Fitting a nanobody to a greasy patch ringed with charge on uL24

A small greasy patch surrounded by charged side chains is an awkward thing to bind. A partner has to cover the nonpolar atoms while leaving every nearby charge with either water or a suitable companion. That is the problem at this site on uL24, a large ribosomal subunit protein from Bacillota, where valine, isoleucine and proline lie among lysines, a glutamate and a histidine.

The target sequence: MAVLHYKKGDEVVVLSGKDKGRHGKIQKVLPKDNAVVIEGINLAKKHAKPTKANPQGGVIDKSLPMDISKVMVICSGCNKPTRIRRDRAVDGALVRICRHCGRTLD

The starting nanobody, numbered sequentially rather than by an antibody scheme: QVQLQESGGGLVQPGGSLRLSCAASGSISSYISHGWYRQPPGKQREWVATIFGADFTIYADSVKGRFAISRDNAKNTVYLQMNDLKPEDTAVYYCNAERGSVQSWGQGTQVTVSS

All the binding verdicts here are computed from structures that are themselves predicted, with nothing measured.

In the starting model, the binder's I32 and F52 lie against the target's strands around H23 and I74. The binder's S33 and E98 hydrogen-bond to that histidine, while its D55 and D61 form salt bridges with the target's K80 and K20, respectively. Each round makes one or two swaps in the template, meaning the best design so far, and is judged against it.

Round 1 combines D55->G in CDR2 with G100->K in CDR3. Together they are predicted to decrease the binder's affinity. The variant has no reliable pose. Losing D55 removes the partner of the target's K80, and the new lysine lands where glycine only grazed the target's E11 and H23, but either swap could be responsible.

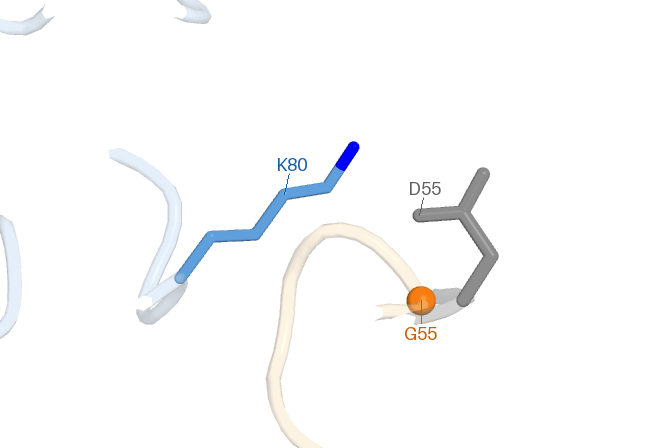
D55->G overlaid on the earlier pose beside the target's K80, with the old side chain gray, the new one orange and target residues blue. In every panel, a dashed line is a polar contact in that particular model; the text counts only contacts that most of the models share.

Round 2 makes F52->W in CDR2. If tested, it is expected to come out behind the template. The phenylalanine nestles among the target's V13, H23, I74 and P81, the nonpolar heart of the site. With tryptophan the model finds no convincing arrangement, perhaps because the double ring is too broad for that space.

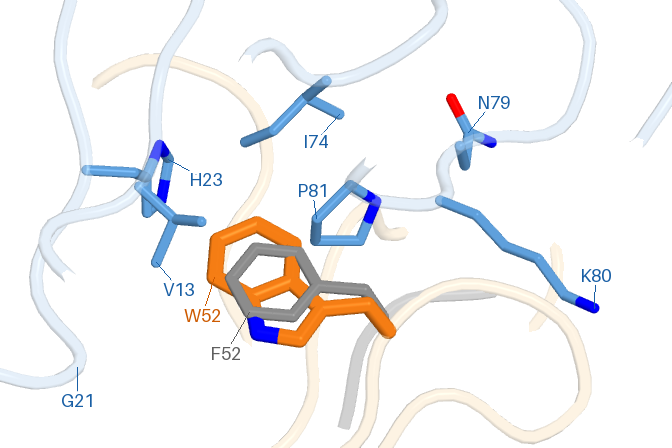
F52->W among the target's V13, H23, I74 and P81.

Round 3 tries F56->M, also in CDR2, which by prediction may render the binder less potent. F56 rests on the target's P81, and aromatic faces pair well with proline rings. Methionine is greasy too, but flexible and without a flat face, which may be why its complex is left uncertain.

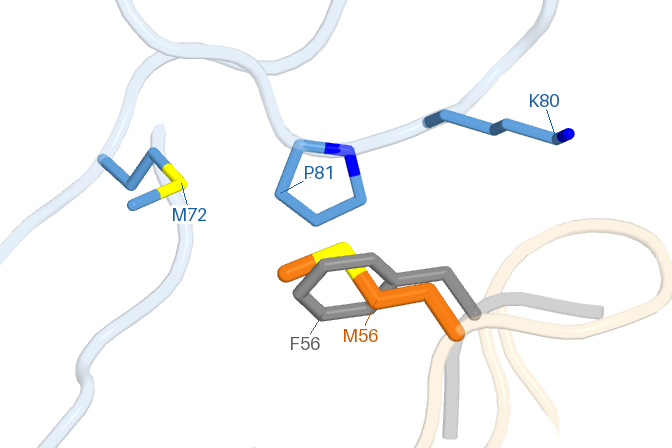
F56->M near the target's M72, K80 and P81.

Round 4 brings F52->L. Applied to the template, it is predicted to disfavor binding. No dependable pose emerges. Leucine may be too small to span the target's V13, H23, I74 and P81, so with tryptophan also behind, shape seems to matter here as well as greasiness.

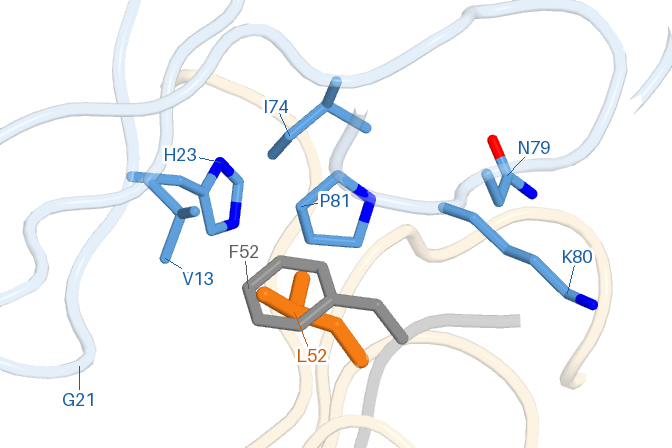
F52->L with the target's V13, H23, I74 and P81.

Round 5 pairs I32->Q in CDR1 with I58->R in CDR2. The combination decreases the modelled affinity. I32 sits against the target's E11, H23 and I74, and I58 against its L15 and K20. Both swaps put polar groups where hydrocarbon was, and the docking becomes unclear, though their effects cannot be separated.

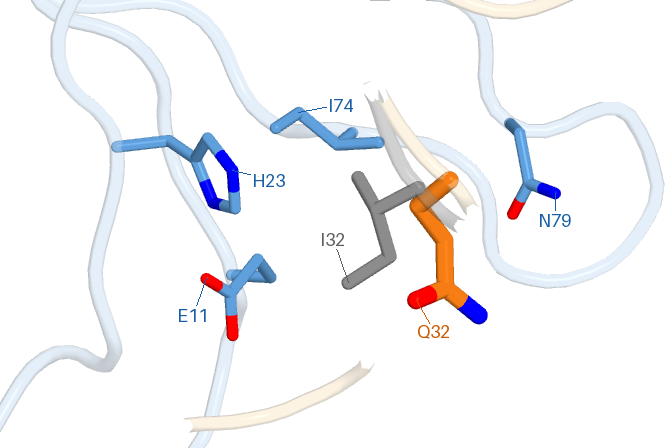
I32->Q overlaid on the earlier pose, near the target's E11, H23, I74 and N79.

Round 6 makes I58->F, which is expected to finish behind the template. The side chain stays nonpolar, yet the model cannot place the binder with confidence. A rigid ring may fit poorly where isoleucine meets the target's L15 and K20.

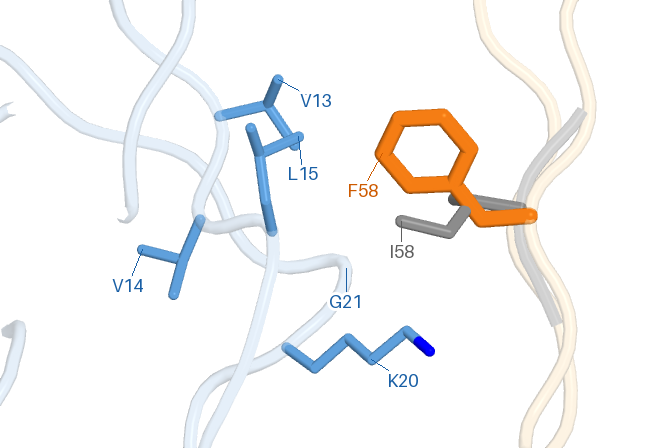
I58->F beside the target's V13, L15, K20 and G21.

Round 7 tries I58->Y, and the prediction is a less potent binder. Tyrosine adds a hydroxyl that could in principle engage the target's K20, but again there is no trustworthy pose. The two aromatic results suggest that this spot has little use for a ring.

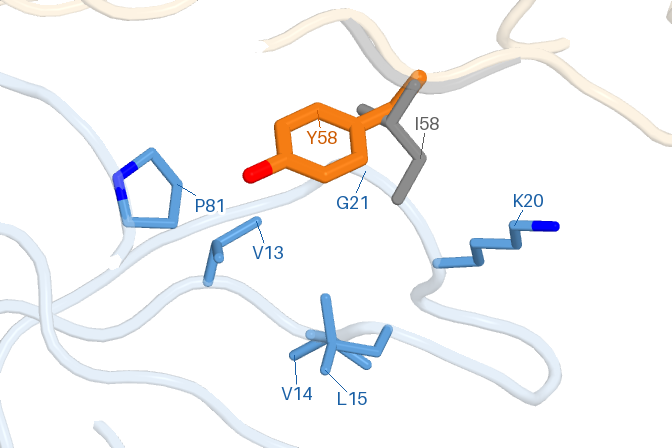
I58->Y overlaid on the earlier pose, near the target's V13, L15, K20 and G21.

Round 8 introduces G53->S in CDR2. In the calculation, this disfavors binding. G53 makes a backbone-to-backbone hydrogen bond with the target's N79, and the serine variant has no settled pose. So close an approach may leave no room for a side chain, or may need a backbone turn that glycine adopts most easily.

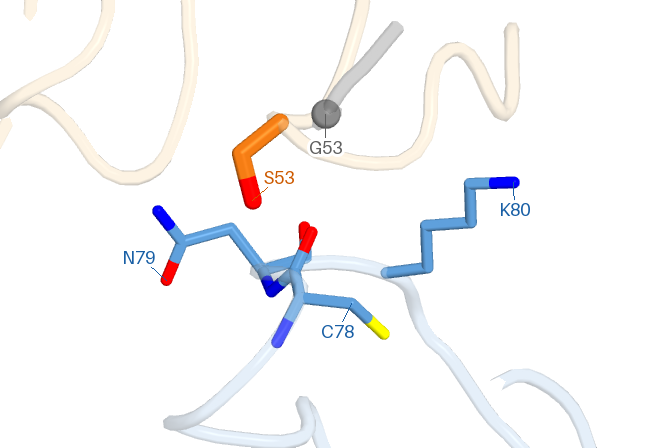
G53->S overlaid on the earlier pose, beside the target's C78, N79 and K80.

Round 9 makes E98->S in CDR3. This change is predicted to increase affinity greatly, and it becomes the template. Glutamate both hydrogen-bonds to the target's H23 and presses against it, while serine keeps just the hydrogen bond. The binder's G53 also loses its bond to the target's N79. Fewer contacts cannot explain a gain, but the glutamate may have been costly to shield from water or unwelcome near the target's E11.

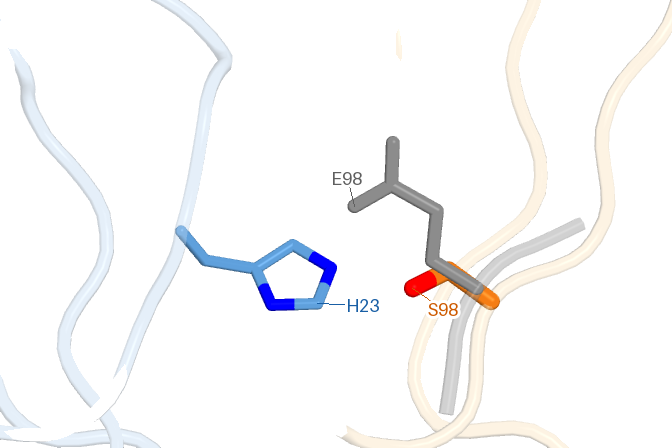
E98->S next to the target's H23.

Round 10 tries G100->S. If tested, it is expected to come out ahead of the template, so it is carried forward. Glycine skims the target's E11 and H23, and serine adds only a faint touch on K25. That is little to go on, though serine could steady CDR3 while offering a hydroxyl to this polar edge.

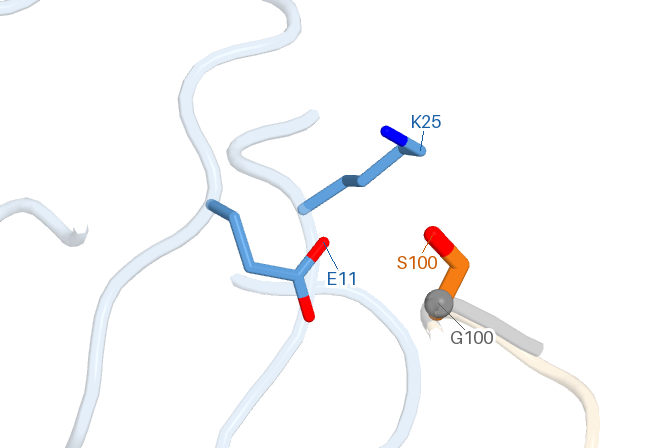
G100->S near the target's E11 and K25.

Round 11 combines F52->D with G53->D, which by prediction may render the binder far less potent. The model loses any clear pose. One carboxylate replaces the ring that covers the target's V13, H23, I74 and P81, and the other replaces a glycine brushing its C78, N79 and K80. Both are plausible liabilities, even with a lysine nearby.

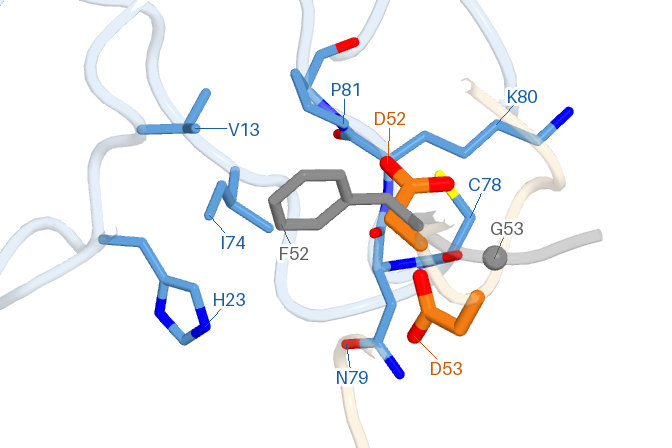
F52->D and G53->D overlaid on the earlier pose, with the target's V13, H23, I74, N79, K80 and P81.

Round 12 makes S98->G. Applied to the template, it is computed to be about binding-neutral, and serine stays. The hydrogen bond to the target's H23 dwindles to a slight contact, while the binder's G53 regains its bond to the target's N79. Since glycine does about as well, the gain in round 9 probably owes more to removing glutamate than to adding serine.

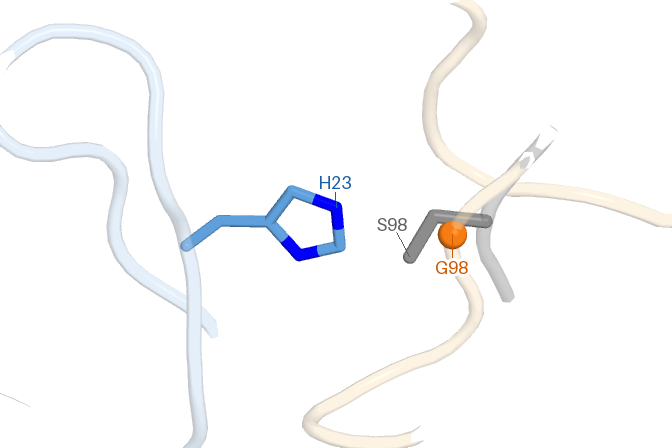
S98->G beside the target's H23.

Round 13 brings G53->W, a change predicted to decrease affinity sharply. The largest side chain now sits where glycine passes the target's C78, N79 and K80, and no credible complex results. Like the serine swap, this suggests a position that needs glycine's small size or backbone freedom.

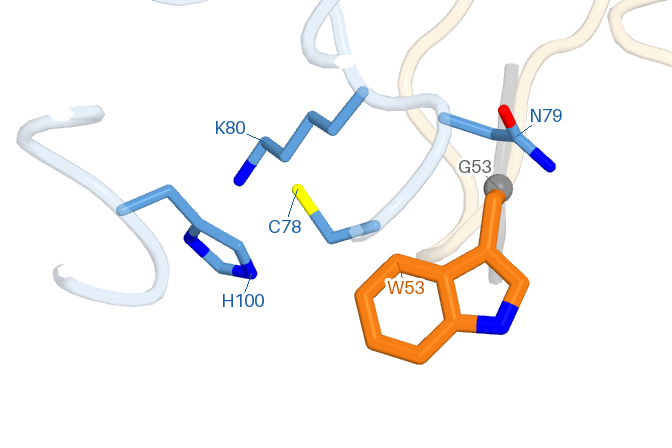
G53->W near the target's C78, N79, K80 and H100.

Round 14 pairs Y31->R in CDR1 with F56->T. The pair is expected to land far behind the template. Y31 only glances off the target's N79, whereas F56 covers its P81, and the variant cannot be placed reliably. Losing that ring would echo round 3, but the arginine may contribute too.

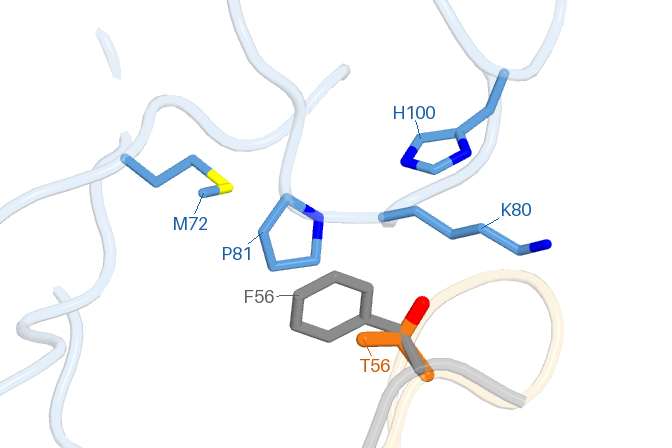
F56->T overlaid on the earlier pose, near the target's M72, K80, P81 and H100.

Round 15 tries F56->L, and the modelled binder is much less potent. Leucine still lies against the target's P81 and also meets K80. Elsewhere, the binder's G53 recovers its bond to the target's N79, but the backbone of the binder's Y59 loses its hydrogen bond to the target's K20. The ring may help seat CDR2 so that it can reach that lysine.

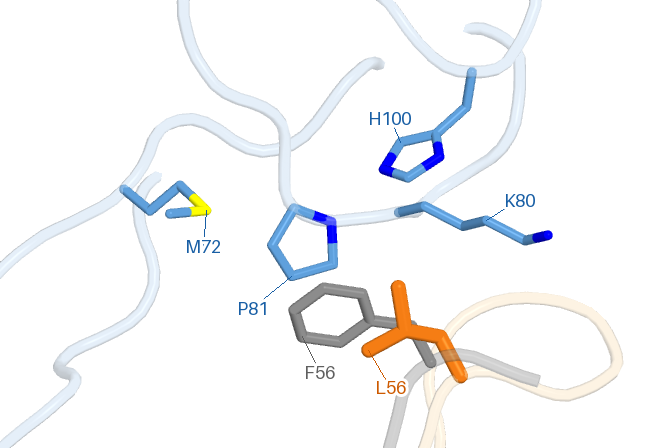
F56->L with the target's M72, K80, P81 and H100.

Round 16 makes I58->R by itself. Applied to the template, it is predicted to disfavor binding strongly. By now I58 only lightly touches the target's V13, V14 and G21, yet arginine leaves the pose unresolved. A long, positive side chain probably suits neither this nonpolar stretch nor the target's neighbouring K20.

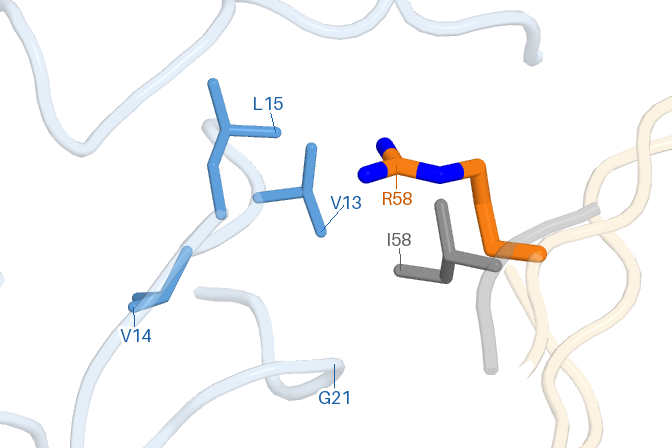
I58->R beside the target's V13, V14, L15 and G21.

Round 17 combines H34->L in CDR1 with I58->L. Together they increase the predicted affinity, and both join the template. Position 34 has no consistent target contact before or after. L58 keeps the light contacts with the target's V13, V14 and G21 and adds L15, and the binder's G53 bonds to the target's N79 again. The gain could come from a better fit at 58, from packing within the nanobody at 34, or from both.

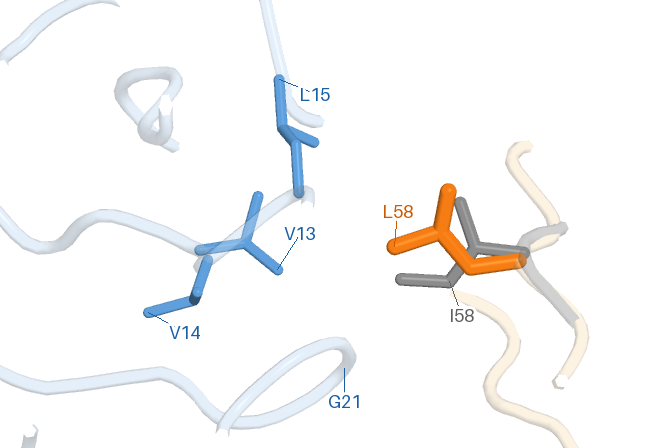
I58->L beside the target's V13, V14, L15 and G21.

Round 18 tries F56->Y. If tested, it is expected to come out about level with the template, which keeps its phenylalanine. Both rings lie against the target's K80 and P81. The aromatic face appears to be what counts, with the hydroxyl making little difference.

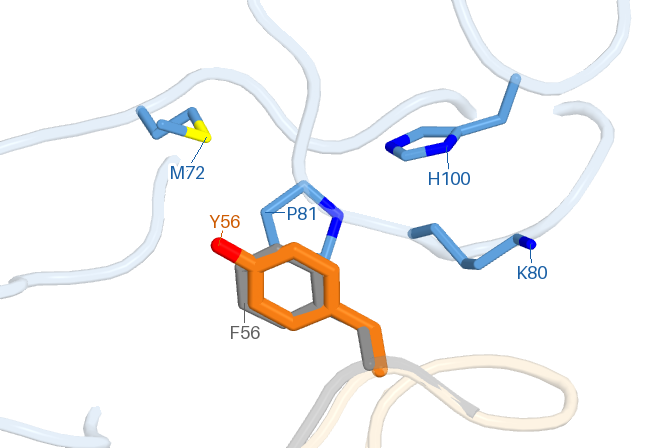
F56->Y near the target's M72, K80, P81 and H100.

Round 19 makes F56->L in the updated template, which by prediction may render it far less potent. Leucine touches the target's K80 and P81 just as phenylalanine does, but the binder's Y59 again loses its backbone bond to the target's K20. Reaching the same neighbours is apparently no substitute for a ring.

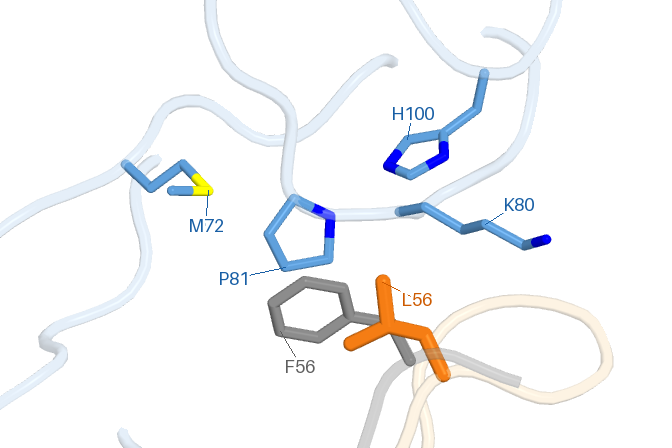
F56->L in the updated template, with the target's M72, K80, P81 and H100.

The best design overall is the one from round 17, carrying H34->L, I58->L, E98->S and G100->S. It is predicted to bind far better than the starting nanobody, although its modelled interface is only moderately confident. In that model, the binder's S100 forms a hydrogen bond with the target's E11.

The final sequence: QVQLQESGGGLVQPGGSLRLSCAASGSISSYISLGWYRQPPGKQREWVATIFGADFTLYADSVKGRFAISRDNAKNTVYLQMNDLKPEDTAVYYCNASRSSVQSWGQGTQVTVSS

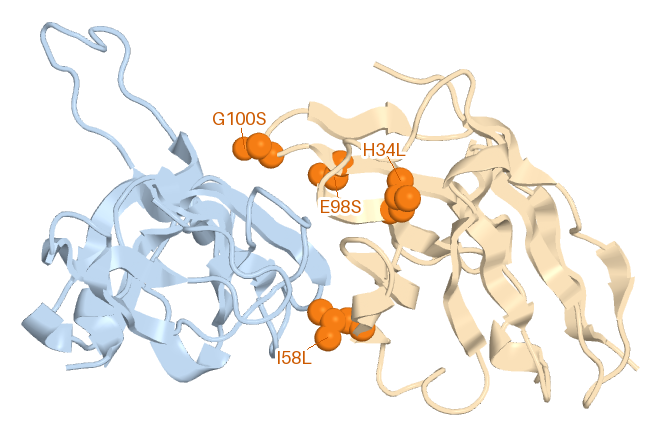
The final complex, with the target pale blue, the binder pale orange and the side chains that differ from the start shown as orange spheres.

So what does this target want? The predictions favor a closely fitted CDR2: phenylalanine at binder position 52 over the target's V13, H23, I74 and P81, glycine at 53 beside its N79, and phenylalanine or tyrosine at 56 against its K80 and P81. Position 58 does best with a branched aliphatic side chain, either isoleucine or, as tried alongside L34, leucine. In CDR3 they favor small, neutral residues near the target's H23 and E11, with serine or glycine at 98 and serine at 100.

Around that core, the final model keeps the binder's I32 and S33 at the target's H23, and its W47, Y59 backbone and D61 at the target's K20, while its D55 pairs with the target's K80. None of these is changed alone, so their individual worth is unknown. The computed results argue against resizing the binder's F52, adding a side chain at 53, removing the ring at 56, placing a ring or an arginine at 58, and keeping glutamate at 98.